# Reshaping a nanobody against a PqqD family protein

The target is a PqqD family protein from Tolumonas, or possibly one domain of it, and the binder is a nanobody. All structures and outcomes here come from evaluating computer-built interfaces, so none is a measurement.

Target sequence: MFLVRNPDVPSTEMKGEHVVMDLVSGKYFSLQGTAGVIWQLLSSPHTEAELVTKLAQQYQLDEANCYHDTHPFLEQLLAKGLIVQRD

Starting nanobody: QVQLVESGGGLVQAGGSLRLSCAASRRTLSRYNVAWFRQAPGKEREFVAKIEAVGSTTTYGDSVKGRFTISRDNAEYLVYLQMDSLKPEDTAVYYCAATHMFSLIPVGEEADYWGQGTQVTVSS

Co-folded model of the target and the binder:
């Protein structure tokens, strides 16, 4: 199961900050720092396991703890339609 | 849920120093980007300094660069703002603010969690 940015979501990047629009509410959200890194990675399809492994390696985090932080954030992105699942 | 508490504010003469501290109730701040903001009466809230959760990258507002230093304690339970060479213009309520390193922030909101503030007064 791959995750990727929803191609219909407008986004812009400026100096390490990504701004995206929630299509349901029309509200804009900012992704900074490590949240921005996740958004950048999802410009191409990734499994959740691949994302967690990359983030844990990049930030020298324990993988279980990294999963526990990352999983709810990915669920939030899915629920807002900012990212989508693909087979 | 994160509840932030600032401490270390007070009255100091111009040219003096203060160190502010920020702590979260019953948890470490190690997974949080932490920032300081300040607001003087009749003015808009102003960004002061930020330290990121990972890499210890720091960013400073132009008006404080070279005089203020943001840091974490060794155990990462506290975030400090060391304020040197204080000026009357630094007089304000100082707020600690925190954002989890994996967070969506609505535009116009600068952090997820905010402290109640601590007063810093710099006399001539």
């Amino acid at each position: 199961m791959f995750l990727v940015r929803n191609p219909d979501v407008p986004s812009t990047e400026m100096k390490g900050e990504h701004v995206v629009m929630d299509l349901v509410s029309g509200k804009y959200f900012s992704l900074q720092g490590t949240a921005g890194v996740i958004w950048q990675l999802l410009s191409s399809p990734h499994t959740e396991a691949e994302l967690v492994t990359k983030l844990a390696q990049q930030y020298q985090l324990d993988e279980a703890n990294c999963y526990h932080d990352t999983h709810p954030f990915l669920e939030q992105l899915l629920a807002k339609g900012l990212i989508v699942q693909r087979d | 849920q994160v509840q932030l508490v600032e401490s270390g504010g007070g009255l100091v003469q111009a040219g003096g120093s203060l160190r502010l501290s920020c702590a979260a109730s019953r948890r470490t701040l190690s997974r949080y980007n932490v920032a300081w903001f300040r607001q003087a009466p009749g003015k808009e809230r102003e960004f002061v300094a930020k330290i990121e959760a990972v890499g210890s990258t720091t960013t400073y507002g132009d008006s404080v660069k070279g005089r203020f230093t943001i840091s974490r304690d060794n155990a990462e339970y506290l975030v400090y703002l060391q304020m040197d060479s204080l000026k009357p213009e630094d007089t304000a309520v100082y707020y600690c603010a925190a954002t989890h390193m994996f967070s969506l922030i609505p535009v116009g909101e600068e952090a997820d969690y905010w402290g109640q503030g601590t007063q810093v007064t710099v006399s001539s």

Residues are numbered sequentially along each chain, without an antibody numbering scheme.

The starting design sits mainly on its CDR3 loop. The backbones of binder Ile105 and Val107 hydrogen-bond to those of Ser30 and Tyr28 in a target strand, while binder Pro106 rests on target Phe29. The backbone of binder Met101 bonds to target Thr34 and Ala35. Binder Phe102 and Leu104 fill neighbouring, largely hydrophobic patches on either side of target Phe73. Around the edge, binder Arg31 forms a salt bridge with target Asp69, binder His100 leans on that same aspartate, and binder Val54 meets target Tyr59.

Each step mutates the nanobody and is compared with the working design, the best one so far.

## Step 1: K50N, S103G and L104T

Is binding lost with K50N, S103G and L104T?

Result: Yes, predicted binding declines sharply.

The variant cannot be placed reliably, so only the old contacts offer clues. Binder Lys50 in CDR2 and Ser103 in CDR3 merely graze the target, whereas Leu104 nestles among target Phe29, Leu31, Phe73, Gln76, Leu77, Lys80 and Leu82. A short, polar threonine probably fills that pocket poorly, though the other mutations may contribute.

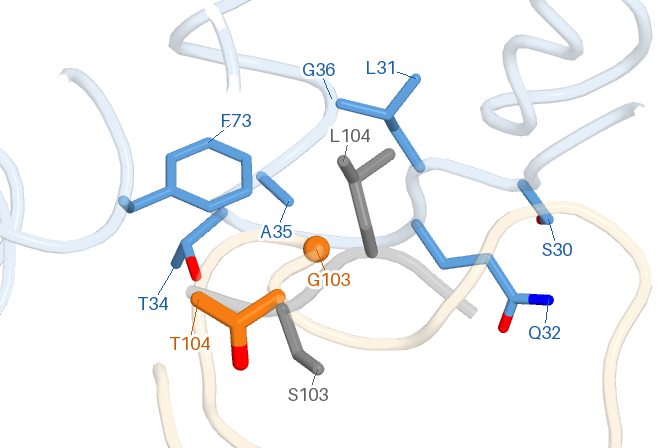
L104T and S103G, overlaid on the earlier design's pose near target Ser30, Leu31 and Phe73, with old side chains gray, new ones orange and target residues blue. Here and below, any dashes link polar atoms that lie close in one sampled model; the text counts only contacts that most of the models share.

## Step 2: F102W and S103G

What do F102W and S103G do to the bound state?

Result: The modelled bound state is strongly destabilised.

Binder Phe102 normally lies against target Thr34, Ile38, Leu55, Asp69 and Phe73. No dependable pose emerges for the variant. Tryptophan may be too bulky for this space, or glycine may loosen the loop.

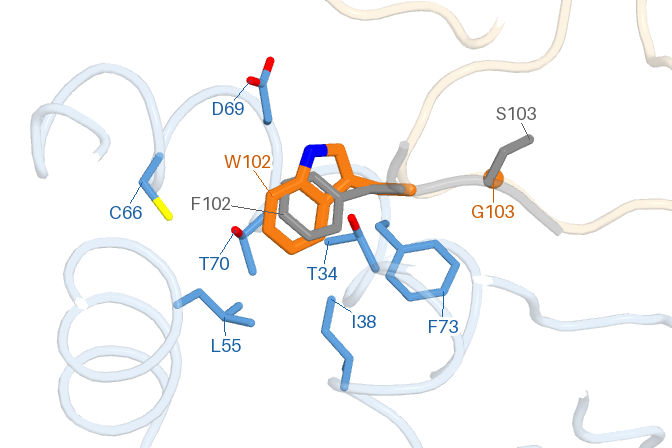
F102W and S103G beside target Thr34, Ile38, Asp69 and Phe73.

## Step 3: V54M, H100N and S103W

How do V54M, H100N and S103W affect recognition of the target?

Result: Predicted recognition suffers.

The mutations replace the binder's CDR2 contact with target Tyr59 and a CDR3 contact with target Asp69. They also put a large ring where binder Ser103 skims target Ser30, Ala35 and Phe73. Crowding there is plausible, but the new pose is too uncertain to tell.

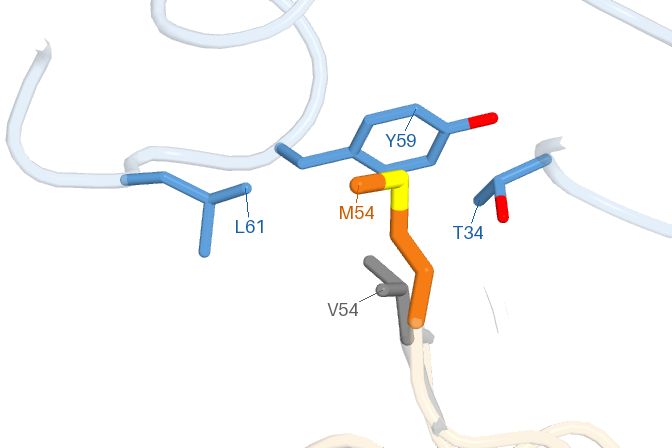
V54M, overlaid on the earlier design's pose near target Thr34, Tyr59 and Leu61.

## Step 4: R31Y, M101V and I105L

Is the effect of R31Y, M101V and I105L on affinity positive, negative or null?

Result: Negative, according to the prediction.

In CDR1, binder Tyr31 gives up the salt bridge to target Asp69 and settles against target Leu61 and Asn65. Binder Val101 loses the backbone bonds to target Thr34 and Ala35, while binder Leu105 keeps its bond to target Ser30. Either polar loss could explain the decline.

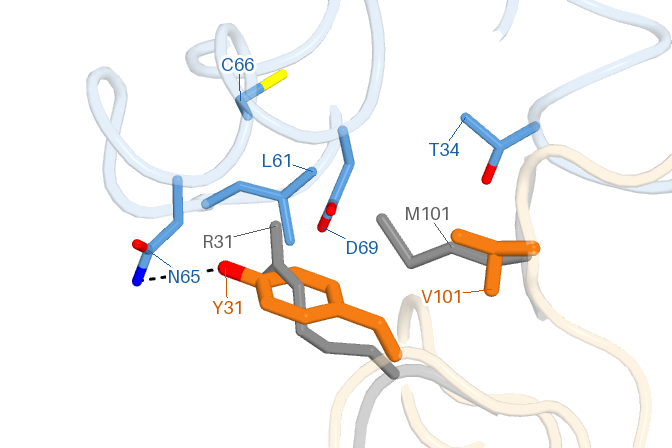
R31Y and M101V near target Thr34, Leu61, Asn65 and Asp69.

## Step 5: T99V, M101P and I105V

Do T99V, M101P and I105V improve affinity?

Result: No, computed affinity drops.

Binder position 99 makes no lasting contact either way, and Val105 retains the backbone bond to target Ser30. Binder Pro101, however, only brushes target Thr34 and Ala35. Proline has no backbone NH to donate, and both it and the valine of step 4 restrict backbone shape, which may be why neither preserves methionine's bonds.

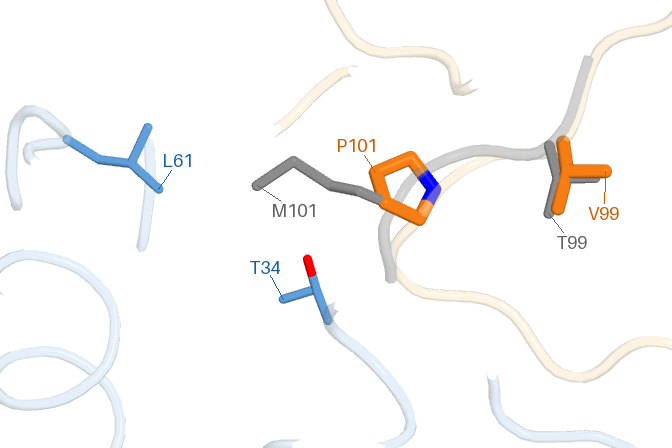
M101P and T99V with target Thr34 and Leu61.

## Step 6: T28S, I105V and E110G

True or false: T28S, I105V and E110G change binding very little.

Result: True, predicted binding is about the same.

Binder position 28 in CDR1 stays out of the interface, and Gly110 in CDR3 comes only fleetingly near target Gln32. Binder Val105 again bonds to target Ser30 through its backbone, which any similar side chain might allow. The starting nanobody remains the working design.

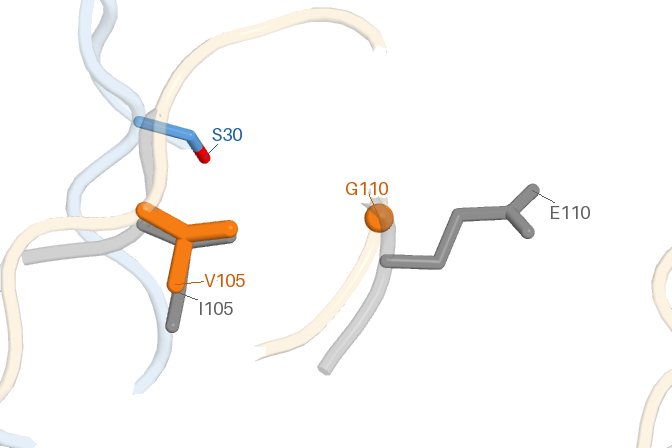
I105V and E110G with target Ser30.

## Step 7: R31K and E52F

Is binding lost with R31K and E52F?

Result: No, the prediction is that binding is gained.

Binder Lys31 keeps the salt bridge and also lies snugly against target Asp69. In CDR2, Glu52 had no consistent partner, but Phe52 covers target Gln32 and Gly33, where glycine's lack of a side chain plausibly leaves room for a flat ring. Binder Met101 also takes over from His100 in pressing against target Asp69. Their separate shares are unknown, and both mutations enter the working design.

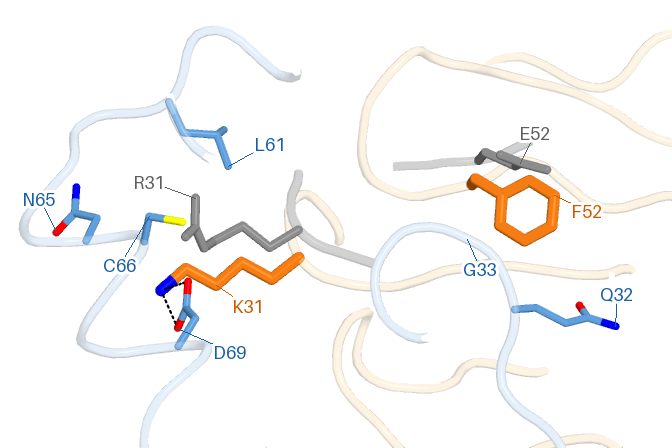
R31K and E52F near target Gln32, Gly33 and Asp69.

## Step 8: G55D and P106L

How would you describe the impact of G55D and P106L on the bound state?

Result: The bound state is predicted to be stabilised.

Binder Pro106 rested on target Phe29, and Leu106 reaches both Phe29 and Lys27. Binder Asp55 in CDR2 adds just a glancing contact with target Tyr59. Broader coverage of the target strand is the likelier explanation, although neither mutation is tested alone. Both are carried forward.

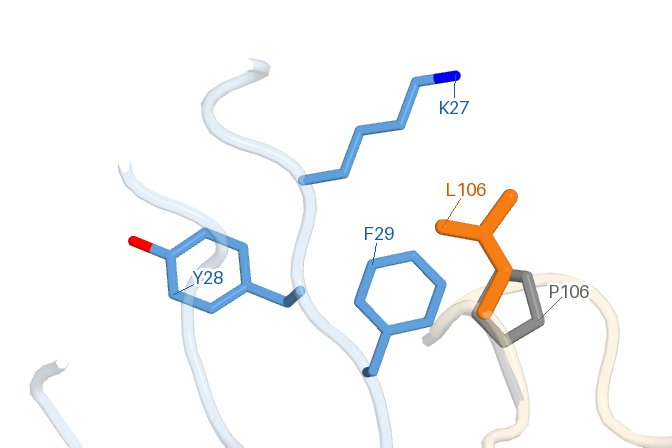
P106L beside target Lys27, Tyr28 and Phe29.

## Step 9: F52V, H100F and L104V

What happens to recognition with F52V, H100F and L104V?

Result: Recognition suffers badly in the model.

The variant has no trustworthy pose. Valines replace both the binder's ring over target Gln32 and Gly33 and its leucine in the pocket, so two contacts probably shrink at once. Binder His100 only grazed target Asp69, and the effect of enlarging it is unclear.

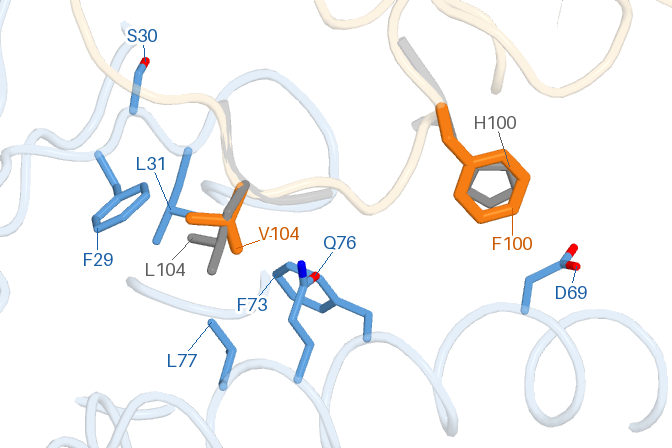
L104V and H100F near target Phe29, Leu31, Asp69 and Phe73.

## Step 10: N33P and L104F

Are N33P and L104F positive, negative or null for affinity?

Result: Strongly negative, as computed.

Again the binder finds no convincing placement. Phenylalanine is hydrophobic, but may be too wide and rigid for the pocket by target Phe29 and Leu77. Binder Asn33 hardly meets target Gln32, yet a proline there could distort CDR1.

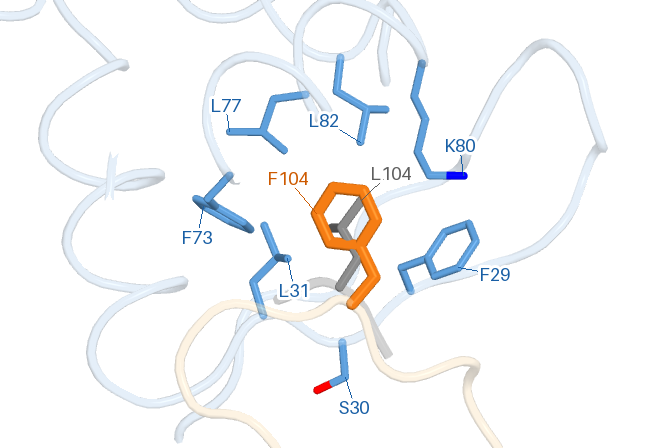
L104F among target Phe29, Leu31, Phe73, Leu77 and Leu82.

## Step 11: F52L and L104P

Do F52L and L104P raise affinity for the target?

Result: No, predicted affinity drops steeply.

Binder Leu52 only skims target Gln32 and Gly33. Binder Pro104 touches target Phe29, Phe73 and Gln76, but no longer engages Leu31, Leu77, Lys80 or Leu82. Binder Met101 also slips off target Asp69. An underfilled pocket and the missing ring at 52 probably both matter.

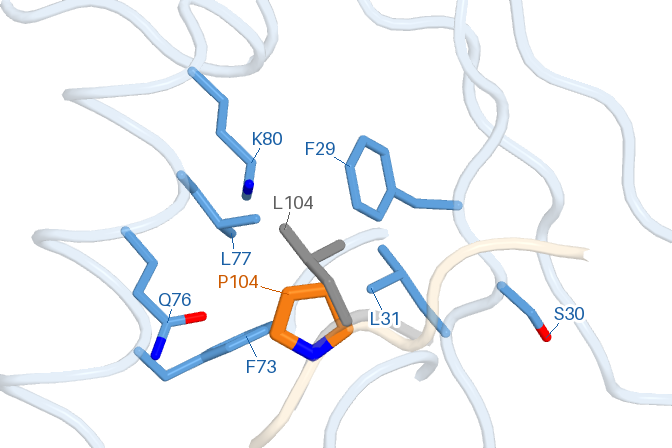
L104P near target Phe29, Phe73 and Gln76.

## Step 12: S103Y and L104V

True or false: S103Y and L104V make little difference to binding.

Result: False, binding is expected to deteriorate greatly.

The new pose is unresolved. Tyrosine may crowd the spot where binder Ser103 brushes target Ser30, Leu31, Ala35 and Phe73, while valine probably reaches less deeply into the pocket than leucine.

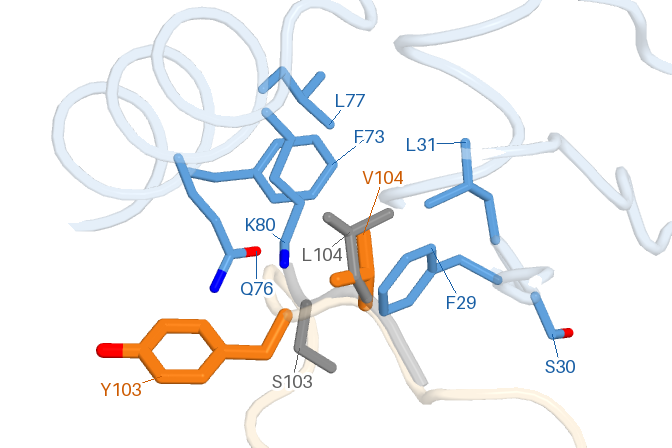
L104V and S103Y near target Phe29, Ser30, Leu31 and Phe73.

## Step 13: N33S, F102Y and L106I

Do N33S, F102Y and L106I cost any binding?

Result: Yes, modelled binding declines a great deal.

Binder Tyr102 loses target Leu55, but keeps its other neighbours and gains a hydrogen bond to target Thr70. Binder Ile106 still covers target Lys27 and Phe29, and binder Ser33 gives up only a faint touch on target Gln32. These modest changes do not explain so large a fall.

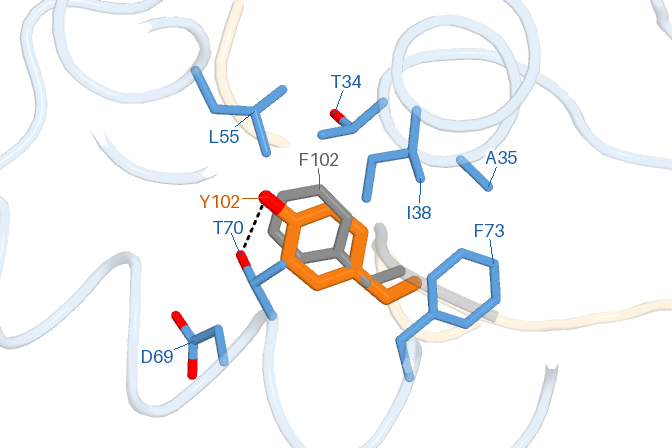
F102Y among target Thr34, Ile38, Leu55, Thr70 and Phe73.

## Step 14: N33L and L104Q

How does the bound state respond to N33L and L104Q?

Result: It is heavily destabilised in the prediction.

No reliable arrangement is found. Glutamine has the length for the pocket, but would bring a polar amide against target Phe29, Leu31 and Leu77, which is probably costly. Replacing binder Asn33 near target Gln32 may add to the loss.

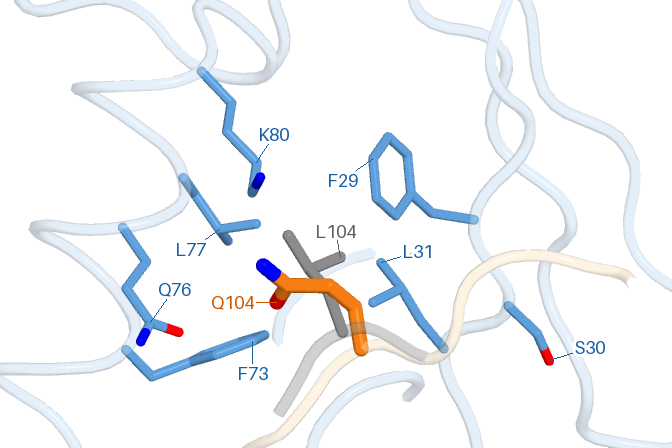
L104Q near target Phe29, Leu31, Phe73 and Leu77.

## Step 15: L104M, I105V and D112H

What do L104M, I105V and D112H mean for recognition?

Result: Predicted recognition improves.

Binder Met104 keeps all of leucine's partners and restores contact with target Phe73, which Leu104 made at the start but had since lost. A long, flexible, nonpolar chain may follow this pocket better. Binder Val105 keeps its bond to target Ser30, and His112 in CDR3 stays clear of the target. The gain comes despite binder Met101 leaving target Asp69 and binder Phe102 leaving target Leu55. Methionine is the likely contributor, though it is not isolated, and all three mutations are kept.

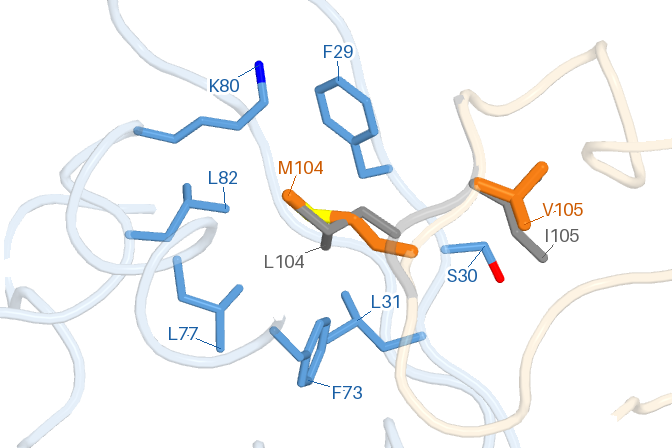
L104M and I105V near target Phe29, Ser30, Phe73 and Leu77.

## Step 16: F102Y and L106I

Is the effect of F102Y and L106I positive, negative or null?

Result: Null, with computed affinity essentially steady.

Binder Tyr102 has the same neighbours as phenylalanine, this time without a hydrogen bond to target Thr70. Binder Ile106 matches leucine on target Lys27 and Phe29. This casts suspicion on N33S in step 13, although the background has changed too. Neither mutation is adopted.

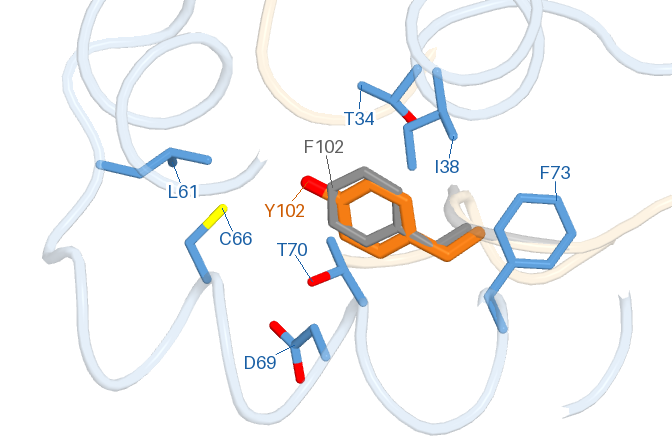
F102Y among target Thr34, Ile38, Asp69, Thr70 and Phe73.

## The resulting design

The best design comes from step 15 and carries R31K, E52F, G55D, L104M, I105V, P106L and D112H. It is predicted to bind far better than the starting nanobody, with a confidently modelled interface. In that model, binder Lys50 also hydrogen-bonds to target Gln32, and binder Val54 touches target Leu61 as well as Tyr59.

Final nanobody: QVQLVESGGGLVQAGGSLRLSCAASRRTLSKYNVAWFRQAPGKEREFVAKIFAVDSTTTYGDSVKGRFTISRDNAEYLVYLQMDSLKPEDTAVYYCAATHMFSMVLVGEEAHYWGQGTQVTVSS

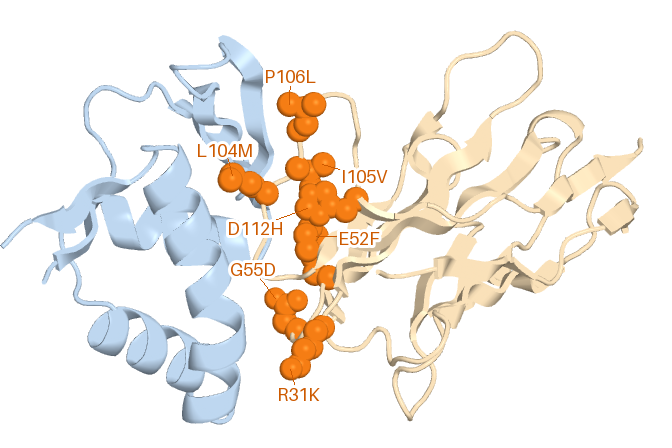
The whole final complex, with the target pale blue, the binder pale orange and side chains that differ from the start shown as orange spheres.

## What this target wants

The predictions favor a CDR3 that pairs its backbone with the target strand at Tyr28 and Ser30 and fills the patches flanking target Phe73. Binder position 104 does best with methionine or leucine, and every variant with a shorter, polar or aromatic residue there fares much worse. Position 102 suits phenylalanine and can tolerate tyrosine. Methionine at 101 preserves the backbone bonds to target Thr34 and Ala35. Aliphatic side chains suit 105 to 107, with leucine or isoleucine at 106 spanning target Lys27 and Phe29.

Around that core, the models favor a positive charge at binder position 31 facing target Asp69, and a phenylalanine at 52 over target Gln32 and Gly33. They lean against tryptophan at 102, valine or proline at 101, smaller residues at 52, and replacing binder Asn33 or Ser103. Each of these changes comes with other mutations, so the warnings remain inferences.